The binder covers a mixed surface on a HAD hydrolase-like protein from Thermoprotei. Helices there expose aromatic and aliphatic side chains among arginines, and the neighboring loops offer prolines, asparagines and open backbone. Every structure and outcome described here is computed, by predicting the complex and assessing its interface, and none is measured.

Target sequence: MKRIAILDHDLTLVNTLTYFFRAYNQARAKFNYERLGFREFLRGYLEENLANPPGTDRFEFWFYFSGIFKTFKGEPVNPMPGADDLVQFLSENNYYIVVVTGRRVDKTIIADELGNAGLVDYVREIHTLHNISLSRPFEKKTVISRLVNSEKNIDCISIGDYSEDMSSSYINGCKPIGVAPFGKNPKLLYDAGAIFVGKNLKEIREYIEKNLISSPR

Starting minibinder, 64 residues: MDELFKKILDDDFDEDSEENFELAQIVTNIILNALYNGDPSESTREFLKRFFKDDEEFLDLFFR

Modelled complex:
């Protein structure tokens, strides 16, 4: 039985919230909107109220936002709380760790961020949506399909914080695991196929240890 | 620390300077650790109350 762990990157393994702040305000400026202050941005992010400004096209705004992420280079980022313990635990339990992110950047940028967070040596493969057309739905699910169909008897889990992370792995027969801290609604993750939603990565590690690798009969 | 704290709370604080980018990373680490690890220290609780201007409804995210 081969074990594969498919991990999201941004705000799952690494704290890229400051990147979002900078890139979000650059996108607002491009469309002639005033910046959000740091406090207002954080409130909007934590309440899940950040949207493209009224009067802008959603696709055009977020596409421009994504393009800005491609220009960020080597800024140090910290791991998310518990990320180092989680990836070490997964590696020690023979999980082949694959990062699959919805970011539209070259994978070397993701590798640099993981390196600055102290996580990159645990990661075996990195997949991004760099140069992927937006007309191709669920490209993350295609990467996951390739991974799970390459071997017989796959034990596959995924860990992420958005419903797309859950549904992309669920339709490929993986066990989706969500992270949703206090104030975020875990129902959307369960509706998308999550078998467990933890409030932090420590709870997720403990769930995996107890229920997926050391289960009694 | 007082001078740094005042800078972060300034309505004019922005993300464009390299110094402010690093300060923003410190603040986001504090917030995410409080949110994800739970049970923040008294100093962290006081910081969050001041940073979010004692908004009780919003601060409930951190003080379960």
């Amino acid at each position: 039985m081969k074990r594969i762990a498919i991990l999201d990157h941004d705000l799952t393994l690494v704290n890229t919230l400051t990147y979002f702040f900078r890139a979000y305000n650059q996108a607002r400026a491009k469309f002639n909107y005033e910046r959000l202050g740091f406090r207002e941005f954080l409130r909007g992010y934590l309440e899940e109220n950040l949207a493209n400004p009224p009067g802008t096209d959603r696709f055009e705004f977020w596409f421009y936002f994504s393009g800005i992420f491609k220009t960020f280079k080597g800024e140090p980022v910290n791991p998310m709380p518990g990320a180092d313990d989680l990836v070490q635990f997964l590696s020690e339990n023979n999980y082949y760790i694959v990062v699959v992110t919805g970011r539209r950047v070259d994978k070397t940028i993701i590798a640099d961020e993981l390196g600055n967070a102290g996580l990159v040596d645990y990661v075996r493969e990195i997949h991004t949506l760099h140069n992927i057309s937006l007309s191709r739905p669920f490209e993350k699910k295609t990467v996951i399909s390739r991974l799970v169909n390459s071997e017989k008897n796959i034990d596959c889990i995924s860990i992420g914080d958005y419903s797309e992370d859950m549904s992309s792995s669920y339709i490929n027969g993986c066990k989706p695991i969500g992270v949703a801290p206090f104030g975020k609604n875990p129902k959307l993750l369960y509706d998308a196929g999550a078998i467990f939603v933890g409030k932090n990565l420590k709870e997720i590690r403990e769930y995996i240890e107890k229920n997926l690798i050391s289960s009694p009969r | 620390m007082d001078e740094l704290f005042k800078k972060i709370l300034d309505d004019d604080f922005d993300e464009d300077s390299e110094e402010n980018f690093e300060l923003a990373q410190i603040v986001t680490n504090i917030i995410l650790n409080a949110l994800y690890n739970g049970d923040p220290s008294e100093s962290t609780r006081e910081f969050l109350k001041r940073f979010f201007k004692d908004d009780e409804e919003f601060l409930d995210l951190f003080f379960r």

Each round edits the template, the best design so far. Edited residues belong to the binder, and the partners they touch belong to the target.

Round 1 tries D16→E + F58→W. Loop residue D16 grazes R22, while F58, in helix 4, packs against R43, L46 and E47. In silico the variant is level with the template, which stays. E16 hydrogen-bonds to Q26, but W58 retains only R43, so a gain and a loss may cancel.

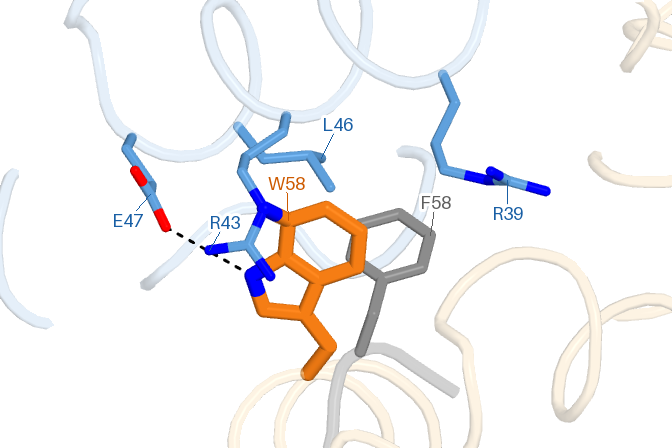
F58→W near target R39, R43, L46 and E47, with the old side chain gray, the new one orange and the target's residues blue. Each close-up shows one of several predicted models, with close polar atoms joined by dashes; the text counts only contacts that most of the models share.

Round 2 makes D11→W + F21→S. Loop residue D11 forms a salt bridge with R39, and the binder's F21, in helix 2, lies against T18, Y19, R22 and E75. The pair underperforms in silico. W11 finds no steady partner and S21 reaches only R22. Losing the charge pair, the broad aromatic cover or both could account for this.

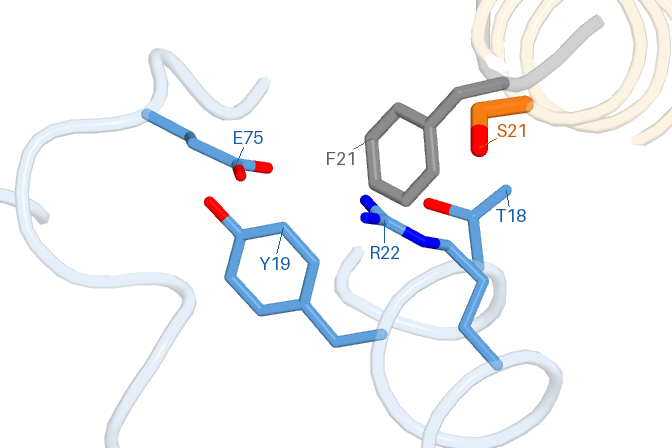
F21→S with target T18, Y19, R22 and E75.

Round 3 changes helix 2 with Q25→L + L32→F. Q25 hydrogen-bonds to T18 and the P76 backbone, and L32 rests on N15 and M80. This variant underperforms badly in silico. L25 still packs but has no side-chain amide for hydrogen bonding, while F32 extends to L11 and L17. The extra packing may not repay the lost polar contacts, or the ring may crowd the site.

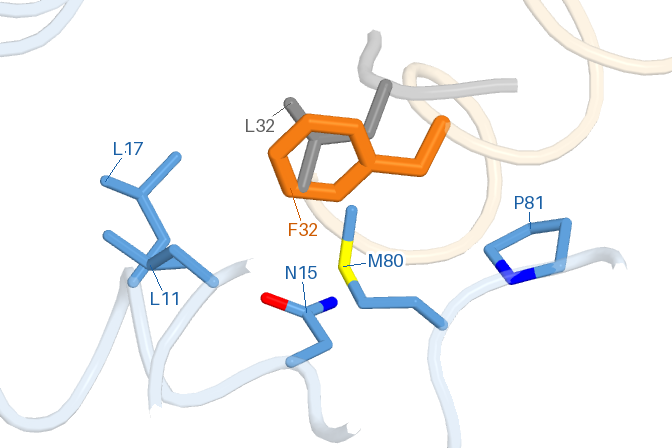
L32→F beside target L11, N15, L17, M80 and P81.

In round 4 the edits are L35→Y + R64→A. L35, in helix 2, brushes L46 and F182, and the terminal R64 just reaches G183. The result underperforms the template in silico. Y35 packs on F182, G183 and K199 and makes a backbone hydrogen bond to N200, while A64 has no lasting contact. Binder E15 also leaves the target's F21 and R22, so the local gain may come at a cost elsewhere.

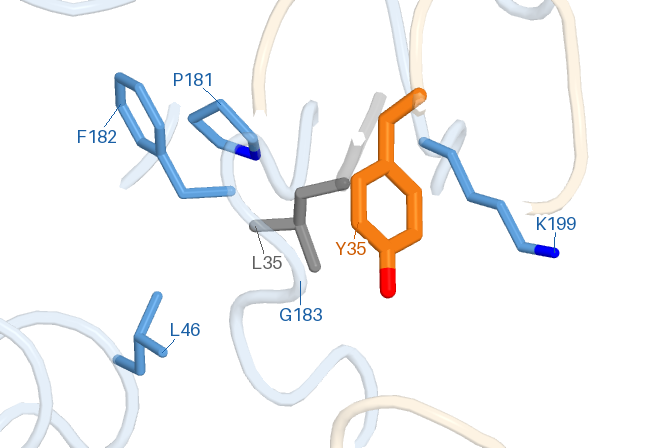
L35→Y among target L46, P181, F182, G183 and K199.

Round 5 pairs I8→T + F58→L. I8, in helix 1, has no steady contact, and F58 lies on R43, L46 and E47. In silico this design outperforms the template and replaces it, carrying both edits forward. T8 stays off the target, while L58 packs against R39 and R43. Binder L35 and Y36 gain backbone hydrogen bonds to N200 and K202. A smaller hydrophobe at 58 may let the binder settle differently, though T8 could contribute indirectly.

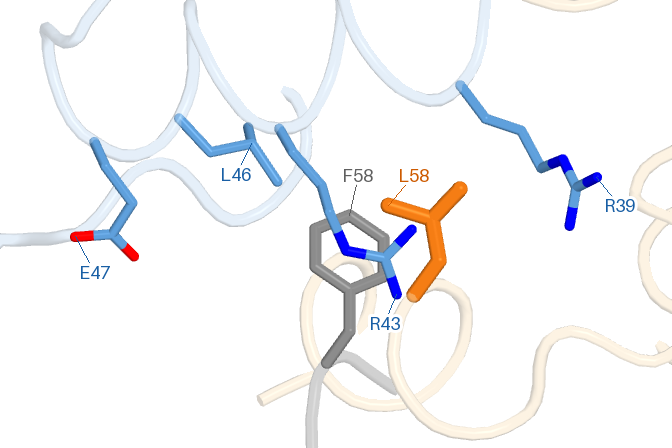
F58→L with target R39, R43, L46 and E47.

Round 6 tests N33→Y + L35→W in helix 2. N33 skims P81, and L35 now packs on F182 alongside its backbone bond to N200. The variant underperforms by a wide margin in silico. Y33 packs on P81, but W35 loses F182, and binder Y36 loses its bond to K202. Together with the earlier tyrosine, this suggests that position 35 accommodates large rings poorly.

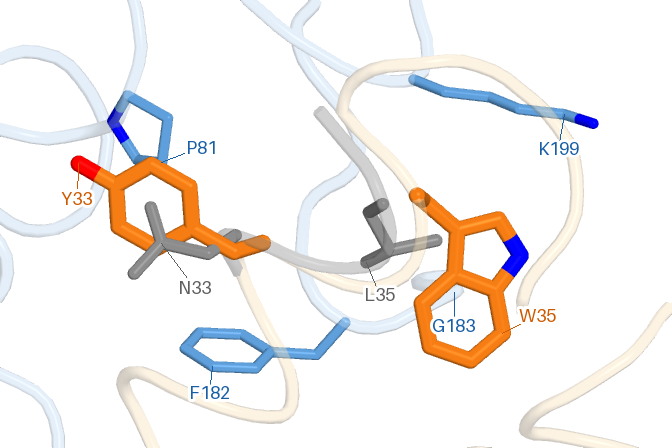
L35→W and N33→Y near target P81, F182, G183 and K199.

Round 7 alters helix 4 with L58→A + F62→L. L58 packs on R39 and R43, and F62 on L42 and F182. In silico the design underperforms. The pose shifts, leaving A58 and L62 with only glancing contacts around G183. Shrinking both side chains at once probably leaves too little nonpolar surface to seat this helix.

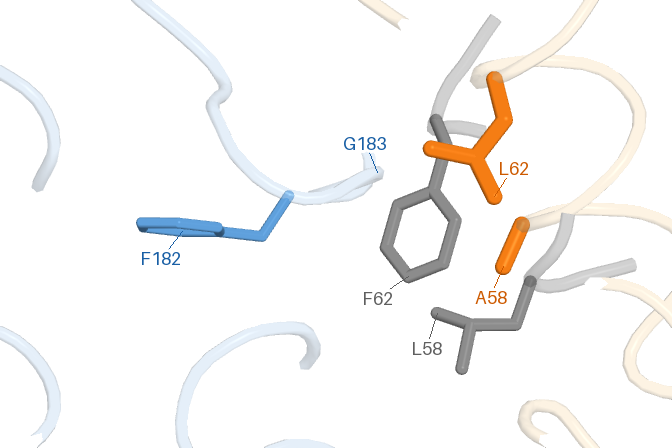
F62→L and L58→A near target F182 and G183, with the old binder laid onto the new pose.

Round 8 introduces D55→W + R64→L. Loop residue D55 forms salt bridges with R39 and R43. In this template R64 pairs with E47, hydrogen-bonds to the G183 backbone and touches N185. The variant underperforms in silico. W55 lies against R43 and E47, and L64 has no stable partner. Packing seems a poor substitute for complementary charges on this part of the target.

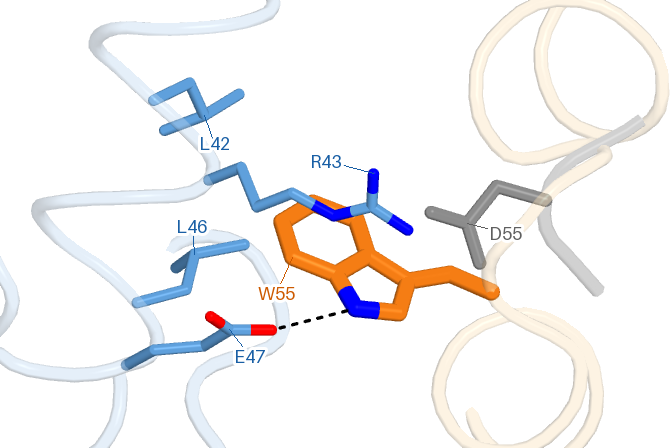
D55→W with target L42, R43, L46 and E47, the old binder overlaid on the new pose.

Round 9 combines L9→Q + F52→Y. L9, in helix 1, packs on F38 and R39, and F52, in helix 3, covers those and L42. Here the design underperforms severely in silico. Q9 only grazes R39 and Y52 keeps just L42. Both edits add polar groups beside the target's F38, where nonpolar cover is probably preferred.

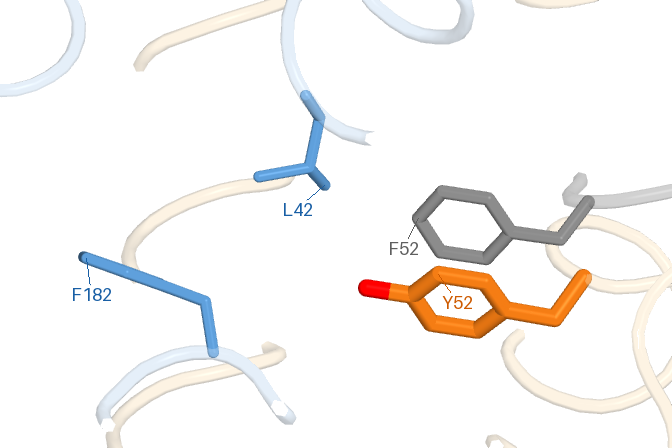
F52→Y near target L42 and F182, the old binder overlaid on the new pose.

Round 10 returns to helix 2 with L32→Y + Y36→M. L32 sits against N15, M80, P81 and F182. Y36 spans P81, G82, N200 and K202, with a backbone bond to K202. In silico the pair greatly underperforms the template. Y32 loses N15, as does binder T28, and M36 keeps only P81 and N200. A ring may be too bulky at 32 yet useful for spanning the loops at 36.

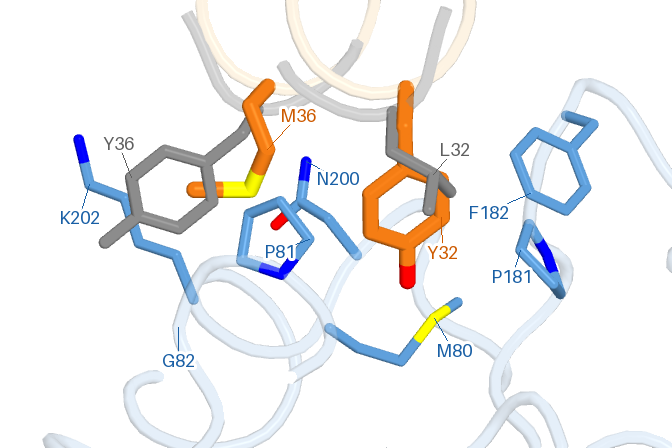
L32→Y and Y36→M with target M80, P81, G82, P181, F182, N200 and K202.

Round 11 makes E15→S + E57→Y. Loop residue E15 packs on the target's F21 and R22, hydrogen-bonds to R22 and N25, and forms a salt bridge with R35. E57, in helix 4, pairs with R43. The variant underperforms in silico. In a shifted pose, S15 keeps the N25 bond but not the salt bridge, and Y57 moves to N185 and P186. Removing acids from an arginine-rich face is a plausible cause.

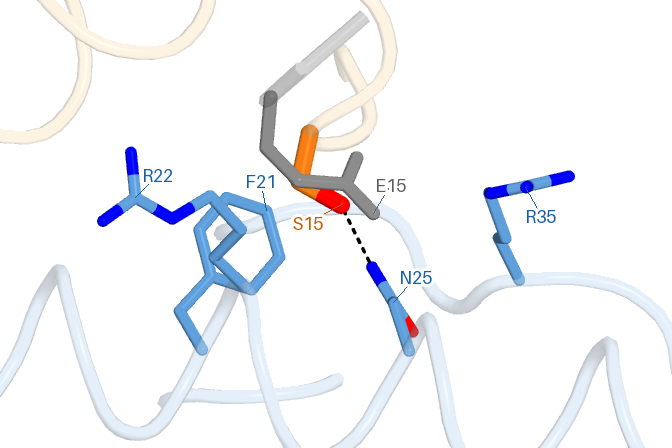
E15→S beside target F21, R22, N25 and R35.

In round 12 the edits are I31→R + L58→F. I31, in helix 2, packs on F182, and L58 on R39 and R43. This combination underperforms in silico. R31 still touches F182 and F58 adds L42, so the local contacts offer little explanation. A charge beside F182 may be costly, or restoring phenylalanine may undo the gain of round 5.

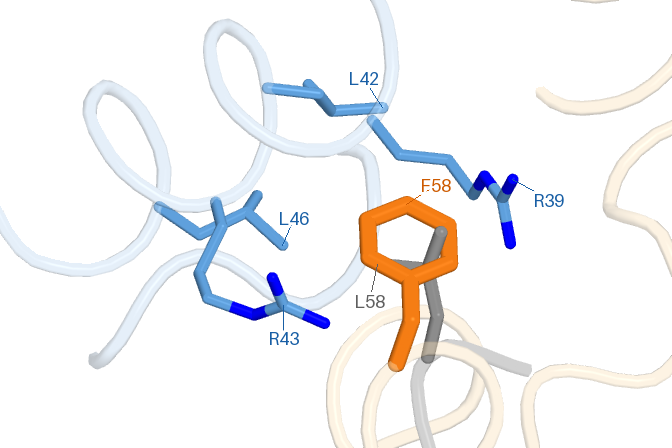
L58→F with target R39, L42, R43 and L46.

Round 13 tries E15→R + F62→I. E15 engages the target's F21, R22, N25 and R35, while F62 packs on L42 and F182. In silico the variant matches the template, which is retained. R15 has no steady contact, and I62 touches its partners only lightly. New packing by binder K53 on R39 and L58 on L42 may compensate. The contacts of E15 and F62 appear not to be indispensable.

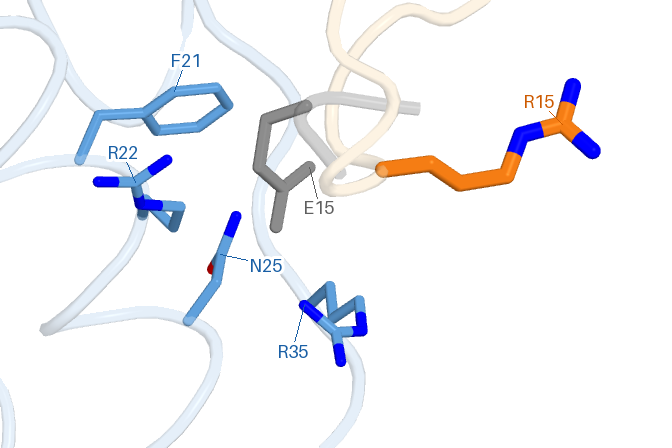
E15→R near target F21, R22, N25 and R35.

Round 14 applies E15→L + R64→V, replacing the acid that pairs with R35 and the base that pairs with E47. The design underperforms in silico. The pose shifts, with L15 on the target's F21 and F38 and V64 on F182. Since round 13 tolerates losing E15, the missing polar contacts of R64 are a reasonable suspect, though leucine at 15 may also disturb the fit.

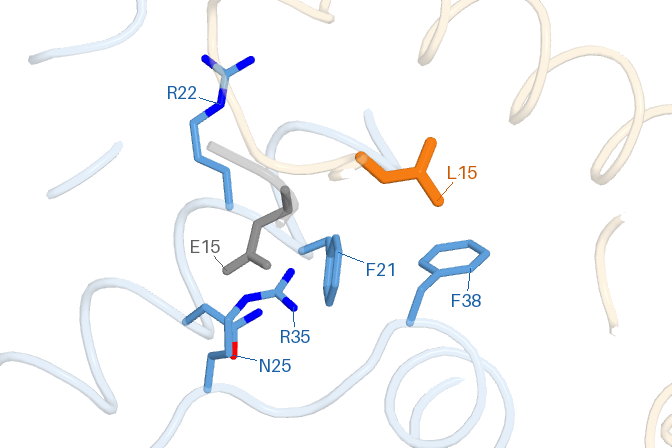
E15→L with target F21, R22, N25, R35 and F38.

Round 15 tests Y36→L + D55→S. Y36 stretches from P81 and G82 to N200 and K202, and D55 pairs with R39 and R43. In silico this variant underperforms the template. The binder shifts, L36 holds only P81, and S55 scarcely reaches R43. As in rounds 8 and 10, the reach of the tyrosine and the charge of the aspartate look hard to replace.

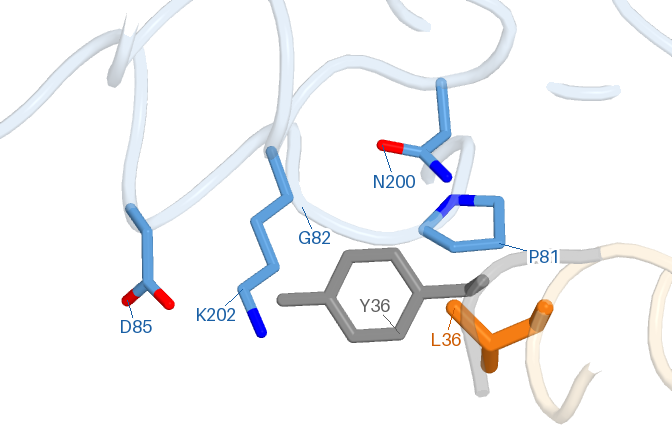
Y36→L beside target P81, G82, D85, N200 and K202.

Round 16 combines I31→S + F51→W. I31 lies on F182, while F51, in helix 3, has no steady contact in this template. The pair underperforms heavily in silico. S31 loses the target, and W51 offers only a backbone hydrogen bond to R39. Stripping nonpolar cover from F182 may be responsible, though the bulky tryptophan could also disturb the binder's own packing.

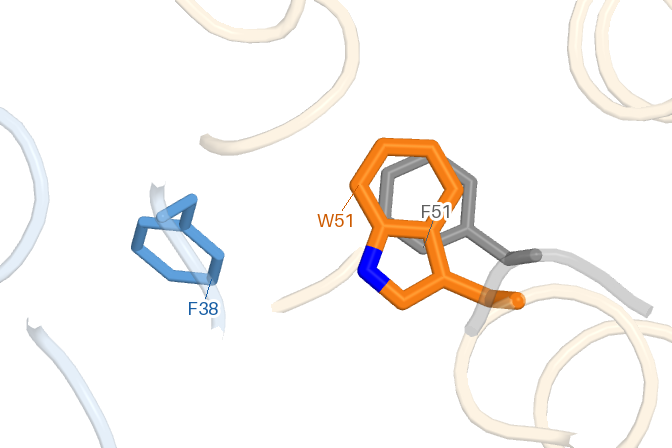
F51→W next to target F38.

Round 17 makes E15→F + F62→L. E15 has its polar contacts with R22, N25 and R35, and F62 rests on L42 and F182. In silico the design underperforms. F15 packs on the target's F21 and F38, while L62 barely reaches its partners. Similar loosening at 62 is tolerated in round 13, so a hydrophobe at 15 may be drawing the loop into a less favorable position, as suspected in round 14.

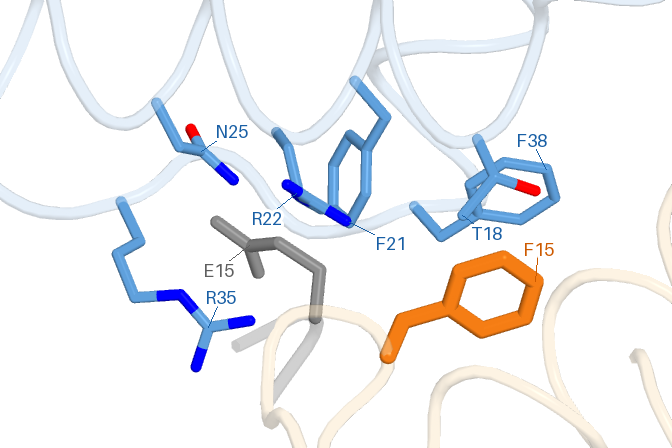
E15→F among target T18, F21, R22, N25, R35 and F38.

Round 18 edits helix 2 with N20→F + T28→S. N20 has no steady partner, while T28 hydrogen-bonds to N15 and packs on F182. The variant outperforms the template in silico and takes its place. F20 packs on F38, and S28 preserves both contacts of the threonine. Binder E15 also gains backbone-mediated hydrogen bonds with R35 and F38. The new aromatic contact is the likeliest reason, although neither edit is tested alone.

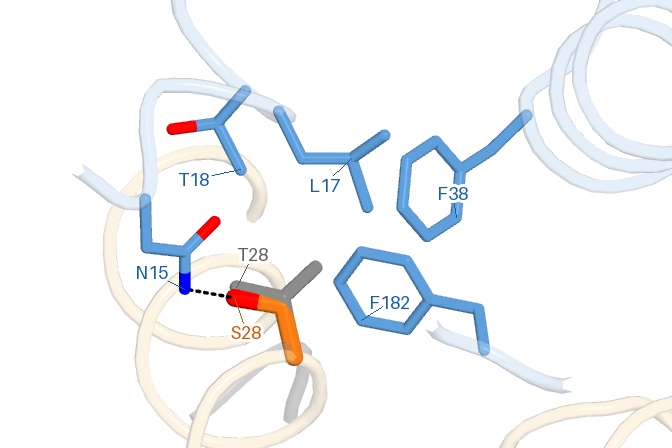
T28→S with target N15, L17, T18, F38 and F182.

The best design overall carries I8→T + N20→F + T28→S + F58→L. It far outperforms the starting binder in silico, and its interface is predicted with confidence.

Final sequence: MDELFKKTLDDDFDEDSEEFFELAQIVSNIILNALYNGDPSESTREFLKRFFKDDEELLDLFFR

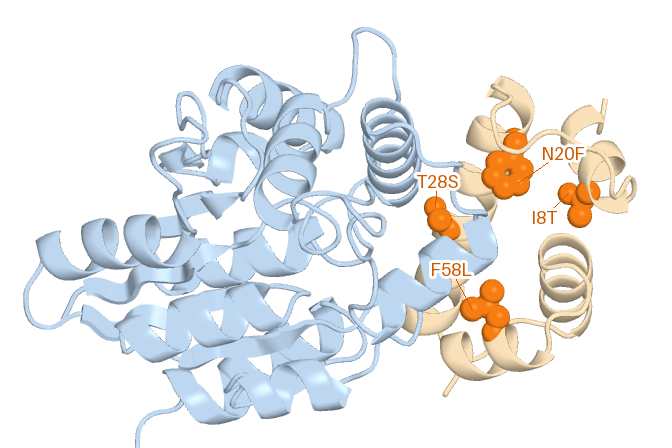
The final complex, with the target pale blue, the binder pale orange and side chains that differ from the start as orange spheres.

Because the edits come in pairs, preferences at single positions remain inferences. The predictions favor a binder whose helix 2 carries much of the interface. That means phenylalanines at 20 and 21 to cover the target's F38 and its T18, Y19 and R22 patch, with polar Q25, S28 and N29 hydrogen-bonding to T18, Y19, N15 and N78. Further along, aliphatic I31, L32 and L35 suit the target's F182, and Y36 spans from P81 to K202.

Beyond that helix, the predictions favor nonpolar F52 and F62 against the target's L42, and leucine at 58 along R39 and R43. Acids at 55 and 57 complement that arginine-rich stretch, and R64 complements the target's E47. Position 15 is less strict, with glutamate pairing with R35 but arginine tolerated in one combination.

The changes to avoid, on these predictions, are large rings at 32 or 35, polar replacements at 9, 31 or 52, loss of the aromatic ring at 21 or 36, and hydrophobes in place of the polar or charged residues at 15, 25, 55, 57 and 64.